A nanobody against the ribonuclease P protein component

The starting design is a nanobody of 118 residues, modelled against the protein component of ribonuclease P. All structures and outcomes here are computed predictions rather than measurements, and real binding may differ.

Target sequence: MLQQCNRFHGHGSLKFVYKNGQAARSSIATVKYVKNLYRSHSRFAVVVSKKVLKSAVRRNRIRRRVYEIIRLELPYLKNDQDVAIIIFSAEVLLMPHKDLKQVIKNILSQAKLYK

Starting design: EVQLVESGGGLVQPGGSLRLSCAASGFELRLWPMSWVRQAPGKGLEWIGRIGFAGRTKYNPSLKSLVTISRDNSKNTLYLQMNSLRAEDTATYYCARDAGYNDGFDYWGQGTTVTVSS

Modelled complex:
Amino acid sequence: MLQQCNRFHGHGSLKFVYKNGQAARSSIATVKYVKNLYRSHSRFAVVVSKKVLKSAVRRNRIRRRVYEIIRLELPYLKNDQDVAIIIFSAEVLLMPHKDLKQVIKNILSQAKLYK
Amino acid sequence: EVQLVESGGGLVQPGGSLRLSCAASGFELRLWPMSWVRQAPGKGLEWIGRIGFAGRTKYNPSLKSLVTISRDNSKNTLYLQMNSLRAEDTATYYCARDAGYNDGFDYWGQGTTVTVSS
């Protein structure tokens, strides 16, 4: 699981990323990201709304799967970004972990979030 | 670059079967939902069906008994099997990459024409 110092939750932090950030898109997610001016480490938020999936248990499962992928990629990622990964497809529940991992790695690369 | 190339169209008699192919390049087919869409002469676009993650398919209810969508990830190729063809199935058939929830299809093939006629 990704450490708390590399996560963010507050509505204010998310709104700042949504308003000021750049975007990249994949088959299951939009990534919004912005340079983090006051921190020496990147922060990630995985967002799954009730509009995508009503079950909280299933939303949390998606969040945990994506956070684990980010945790493993963290040594290779830039350390100066606030990043929101916005899941827009409930079909993520059906994805084998191998495919989900590759989609997440691809969108992080497209967003130029690797060192 | 993303490219989609359909093939396998042609003239077929009523009651016959045909298998169409869609060769994908520039992306991994297994990581994207894909659809087949057709357009009969002088008509609008008609969605046939979709293959998503883990090979899960959905079909237009009016065509469900006549079509099967599959893919071969090792060949990066999508297939449409059509059976019991009738004159009304005469159309240009397209494969399209599904851009997700709100964005429709972001890449289309050139289409392959199927003519069902005696």
């Amino acid at each position: 699981m990704l450490q708390q110092c590399n996560r963010f939750h507050g509505h204010g932090s998310l709104k700042f990323v949504y308003k000021n950030g750049q975007a990249a898109r994949s088959s299951i997610a939009t990534v919004k990201y912005v340079k983090n001016l006051y921190r020496s480490h990147s922060r990630f938020a995985v967002v799954v709304s009730k509009k995508v999936l009503k079950s909280a248990v299933r939303r949390n499962r998606i969040r945990r799967r994506v956070y684990e992928i980010i945790r493993l990629e963290l040594p290779y990622l830039k350390n100066d970004q606030d990043v929101a990964i916005i899941i827009f497809s409930a079909e993520v529940l059906l994805m084998p972990h191998k495919d989900l991992k590759q989609v997440i790695k691809n969108i992080l690369s497209q967003a130029k979030l690797y060192k | 670059e993303v490219q989609l190339v359909e093939s396998g169209g042609g003239l077929v008699q009523p009651g016959g079967s045909l298998r169409l192919s869609c060769a994908a390049s520039g992306f991994e087919l297994r990581l994207w939902p894909m659809s087949w869409v057709r357009q009969a002469p002088g008509k609008g676009l008609e969605w046939i069906g979709r293959i998503g993650f883990a090979g899960r398919t959905k079909y237009n209810p009016s065509l469900k008994s006549l079509v099967t969508i599959s893919r071969d990830n090792s060949k990066n190729t999508l297939y449409l099997q059509m059976n019991s063809l009738r004159a009304e199935d005469t159309a240009t058939y397209y494969c399209a990459r599904d851009a997700g929830y709100n964005d429709g299809f972001d890449y289309w093939g050139q289409g392959t024409t199927v003519t069902v006629s005696s």

Numbering runs sequentially along each chain, not by an antibody scheme. In the binder's CDR1, Arg30 forms a salt bridge with target Asp99, Leu31 lies between a target loop and helix, and Trp32 rests on that loop. In CDR2, Arg50 pairs with target Glu91, Phe53 sits against target Ile28, Glu91 and Met95, and Arg56 leans on target Leu94. In CDR3, Ala99 and Asp103 both meet target Arg25, through a backbone hydrogen bond and a salt bridge respectively.

The first variant combines W32S and R50M, replacing the ring that covers target Ser26 and Ser27 and the charge that pairs with target Glu91. If these changes go ahead, the starting design is predicted to remain the better binder. The variant has no reliable placement on the target, and either lost contact could be responsible.

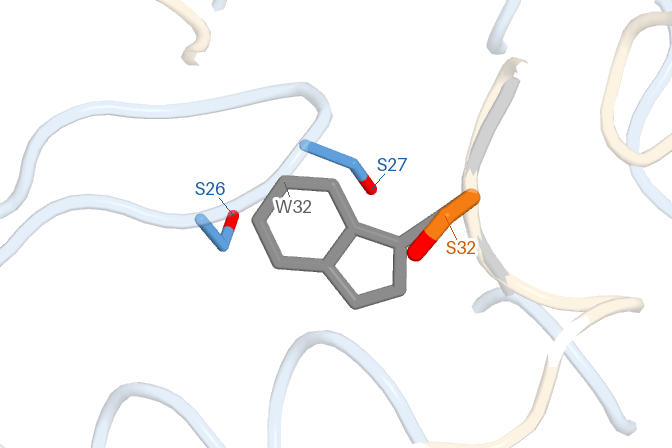
W32S is laid onto the earlier pose beside target Ser26 and Ser27, with the old side chain gray, the new one orange and target residues blue. The close-ups each come from a single predicted structure, whose polar contacts are dashed; some don't hold up in repeat predictions, and the text doesn't count them.

Next come L31W and W32R. Binder Leu31 makes a backbone hydrogen bond to target Ser27 and touches Asp99, Gln102 and Val103 on the target helix, while Trp32 covers the target's serines. Given this pair, the binder is predicted to bind worse. No clear pose emerges; tryptophan may crowd the helix, or arginine may substitute poorly for a flat ring.

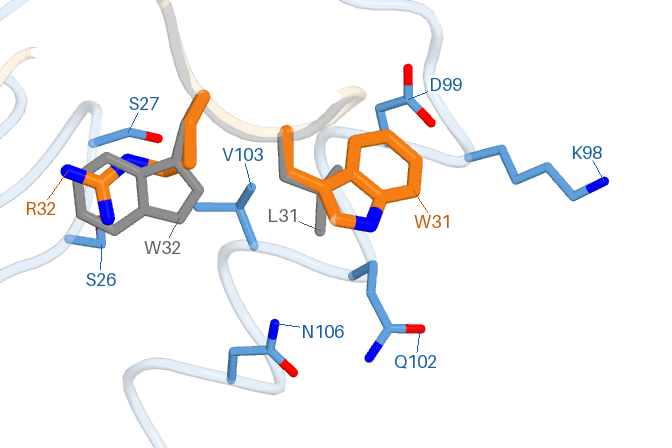
L31W and W32R are overlaid on the earlier pose near target Ser26, Ser27, Asp99, Gln102 and Val103.

L31R and R50L replace the same helix-facing leucine and the partner of target Glu91. The predicted outcome is a loss of binding. The docking is uncertain, but a charge near target Val103 and the removal of a salt bridge are both plausible costs.

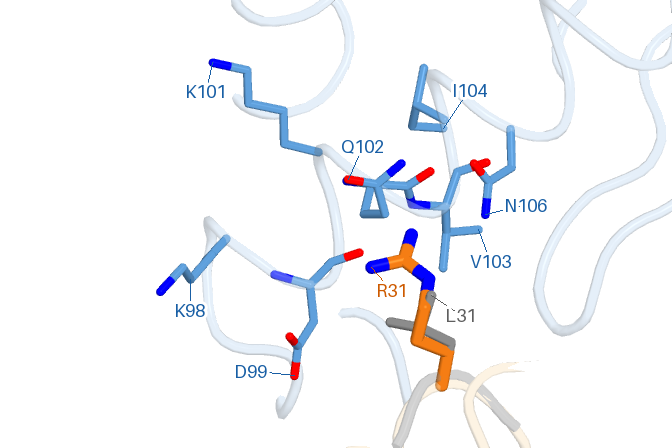
L31R is overlaid on the earlier pose near target Asp99, Gln102 and Val103.

R56I alone swaps the arginine lying on target Leu94 for a shorter, branched side chain. Adding it is expected to make binding weaker. Isoleucine ordinarily suits a leucine neighbour, and without a dependable pose the contacts offer no explanation.

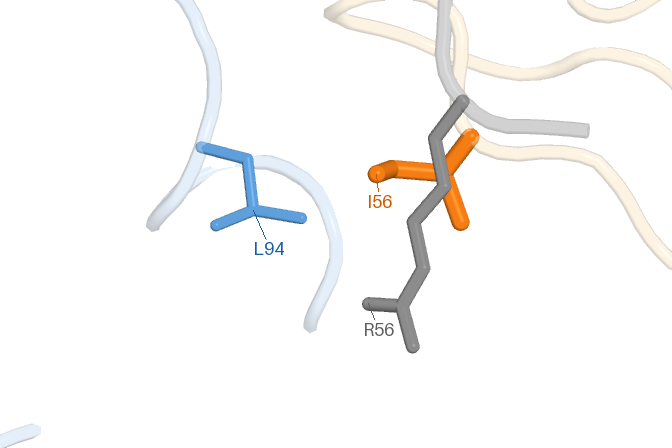
R56I is shown beside target Leu94.

N102R changes a CDR3 asparagine that has no lasting contact with the target. Predicted binding is on par with that of the working design, still the starting sequence, and the change is not kept. The arginine finds no regular partner either.

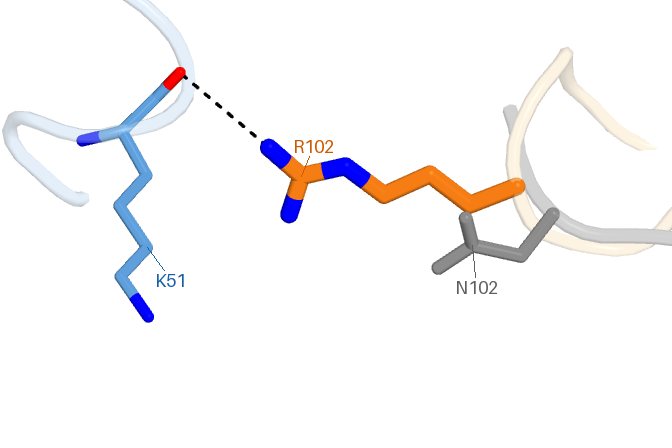
N102R is shown with target Lys51.

R50A and G100Y alter the arginine paired with target Glu91 and a glycine that grazes target Arg25 and Phe88. Once they are made, the binder is expected to grip more loosely than the working design. Its position is unresolved. Alanine cannot form the salt bridge, and tyrosine may not fit where glycine does.

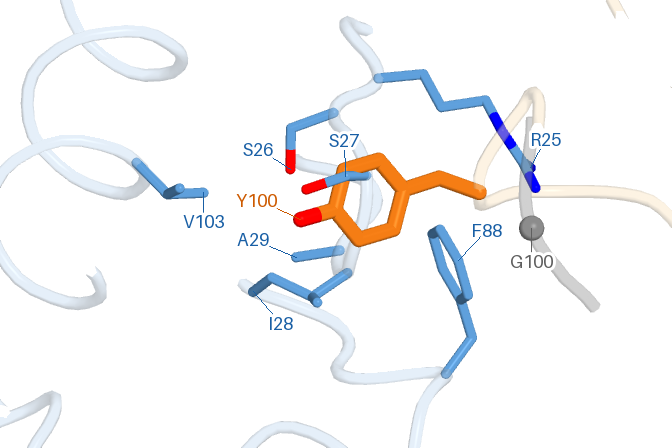
G100Y is overlaid on the earlier pose among target residues including Arg25, Ile28 and Phe88.

M34Q in CDR1 and D98E in CDR3 involve residues that do not consistently touch the target. With these changes, the working design is predicted to be outperformed, and both are carried forward. Neither new residue gains a stable contact, while binder Ala99 loses its hydrogen bond to target Arg25 and binder Asp103 stops resting against it. The contacts do not explain the gain, though altered loop shape might.

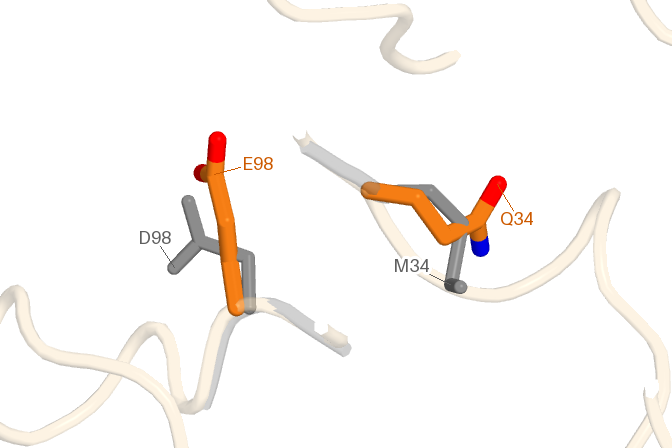
M34Q and D98E are shown with no target residue close enough to draw.

R56Y puts an aromatic ring in place of the arginine on target Leu94. Given this change, the binder is predicted to bind far worse. No trustworthy pose results, perhaps because a rigid ring fits this spot poorly.

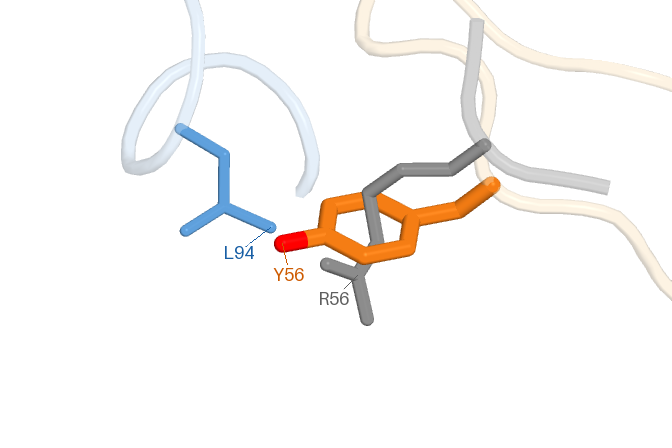
R56Y is shown beside target Leu94.

L31H replaces only the leucine between target Ser27 and the helix bearing Val103. The computed outcome is a large loss of binding, with no settled placement. Together with the tryptophan and arginine variants, this suggests that the site prefers a moderately sized aliphatic side chain.

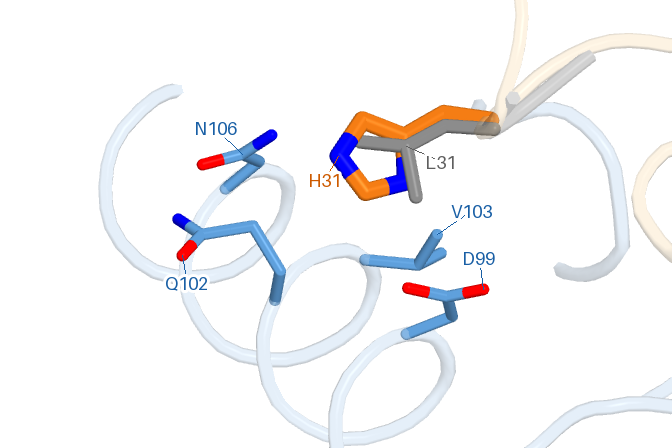
L31H is overlaid on the earlier pose near target Asp99, Gln102, Val103 and Asn106.

W32Q and R56V shrink the side chains that rest on target Ser26 and Ser27 and on target Leu94. Adding them is expected to make binding much weaker. The complex is poorly defined; packing may suffer at both sites, but the two effects cannot be separated.

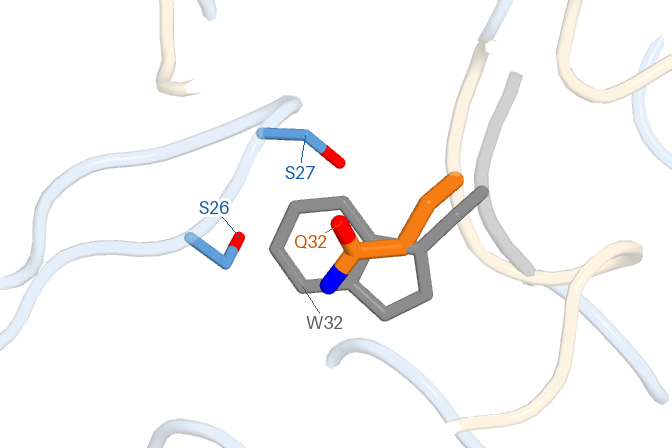
W32Q is shown beside target Ser26 and Ser27.

D103P changes a CDR3 aspartate that, in the working design, no longer holds the target steadily. Predicted binding is better than that of the working design, so the proline stays. It makes no regular contact itself, and binder Glu98 now lies near target Glu91, a normally unfavorable pairing of like charges. Proline may help indirectly by stiffening the loop.

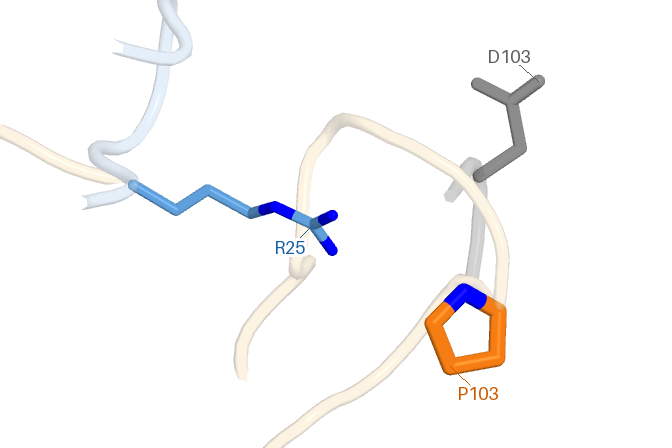
D103P is shown near target Arg25, with the old binder laid onto the new pose.

R50N and P103R replace the partner of target Glu91 and the noncontacting proline. Once they are made, the binder is expected to grip more loosely. Binder Asn50 has no stable partner. Binder Arg103 lies against target Phe88, and target Arg25 gains a backbone hydrogen bond from binder Ala99 and a salt bridge with binder Asp106. The two like-charged glutamates also separate. These gains apparently fail to offset what disappears: the Glu91 salt bridge and the packing of binder Tyr101 against target Arg25 and Phe88.

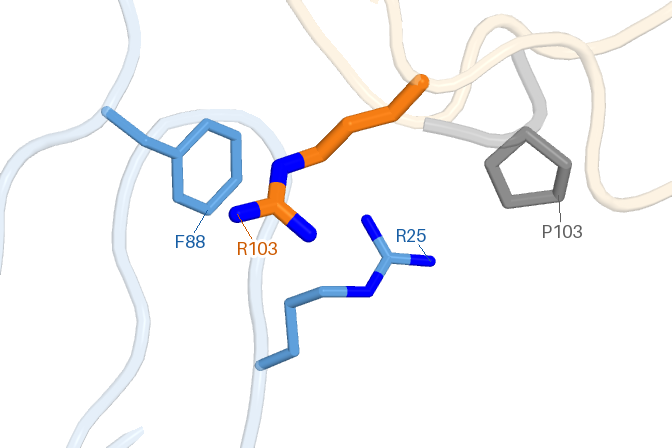
P103R is shown near target Arg25 and Phe88, with the old binder laid onto the new pose.

Q34T and A54S change a glutamine without lasting target contact and an alanine that just brushes target Leu94. The predicted outcome is a large loss of binding, with no convincing pose. Such sparse contacts do not account for it, so loop conformation may be involved.

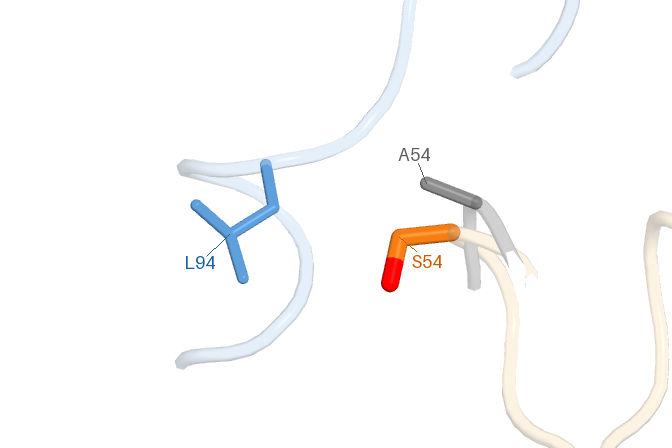
A54S is shown beside target Leu94.

R30Y and F53H replace the arginine bridging to target Asp99 and the phenylalanine against target Ile28, Glu91 and Met95. Adding them is expected to make binding far weaker. The binder cannot be placed reliably. Tyrosine lacks the positive charge, and histidine is probably too polar for a largely hydrophobic patch, though either could dominate.

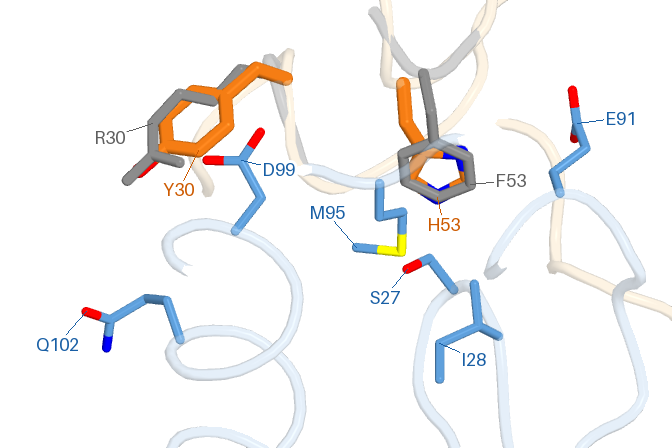
R30Y and F53H are overlaid on the earlier pose near target Ile28, Glu91, Met95 and Asp99.

R50K and R56E change the arginines at target Glu91 and Leu94. Modelled binding is far worse than that of the working design, and the pose is undetermined. Lysine may lack arginine's reach, or the new glutamate may be repelled by target Glu91.

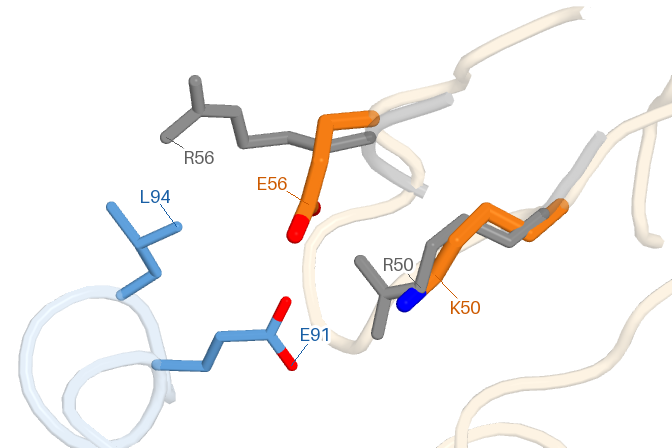
R50K and R56E are shown with target Glu91 and Leu94.

N102R returns alongside F105Y, at two CDR3 positions without persistent target contacts. Once both are made, the binder is expected to grip more tightly, and they join the working design. Neither new side chain engages the target, but binder Glu98 no longer sits close to target Glu91, which may relieve repulsion. N102R alone makes no real difference in the starting design, but the background has since changed, so the tyrosine cannot take sole credit.

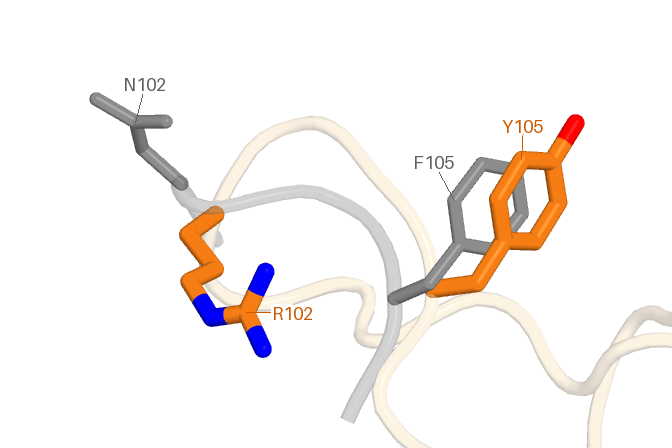
N102R and F105Y are shown with no target residue close enough to draw.

G55A and R56I change a CDR2 glycine with no regular contact and the neighbouring arginine on target Leu94. If these go ahead, the working design is predicted to be outperformed, so both are kept. Binder Ala55 has no stable partner, while Ile56 takes over the contact with target Leu94. Since R56I alone is unfavorable in the starting design, its fit here probably depends on the alanine, the intervening changes, or both.

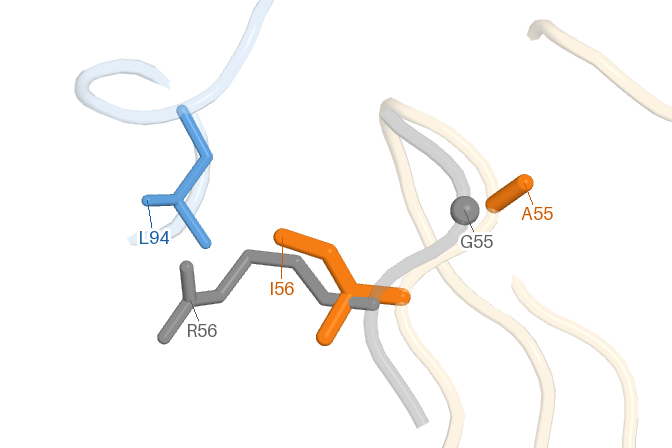
G55A and R56I are shown with target Leu94.

This last variant is the best overall, carrying M34Q, G55A, R56I, D98E, N102R, D103P and F105Y. It is predicted to bind far better than the starting design, with moderate confidence in the modelled interface.

Final design: EVQLVESGGGLVQPGGSLRLSCAASGFELRLWPQSWVRQAPGKGLEWIGRIGFAAITKYNPSLKSLVTISRDNSKNTLYLQMNSLRAEDTATYYCAREAGYRPGYDYWGQGTTVTVSS

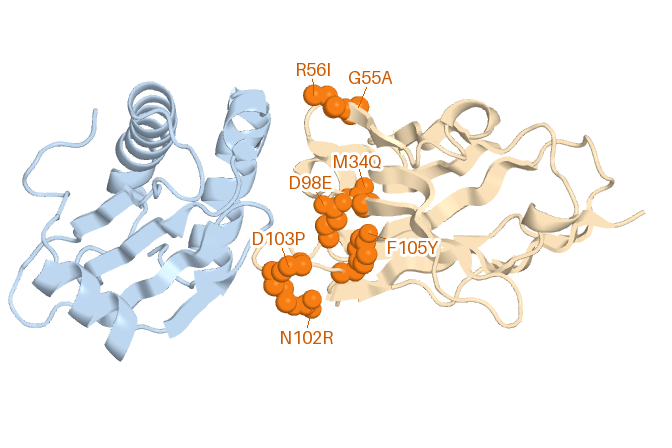
The final complex shows the target in pale blue and the binder in pale orange, with side chains that differ from the start as orange spheres.

Against this target, the predictions favor hydrophobic packing supported by salt bridges. They favor arginines at binder positions 30 and 50 for target Asp99 and Glu91, leucine at 31 against the Val103 helix, tryptophan at 32 over target Ser26 and Ser27, phenylalanine at 53 against target Ile28 and Met95, and tyrosine at 101 on target Arg25 and Phe88. Of these, only Leu31 is tested alone, and Tyr101 is never varied. Target Leu94 accepts arginine at binder position 56 or, in a suitable background, isoleucine.

The predictions disfavor aromatic or charged side chains at binder position 31, tyrosine at 56, and variants that replace Arg30, Trp32, Arg50 or Phe53. They favor keeping that contact surface intact and adjusting the loop residues around it, especially in CDR3, with each change judged in the sequence it joins.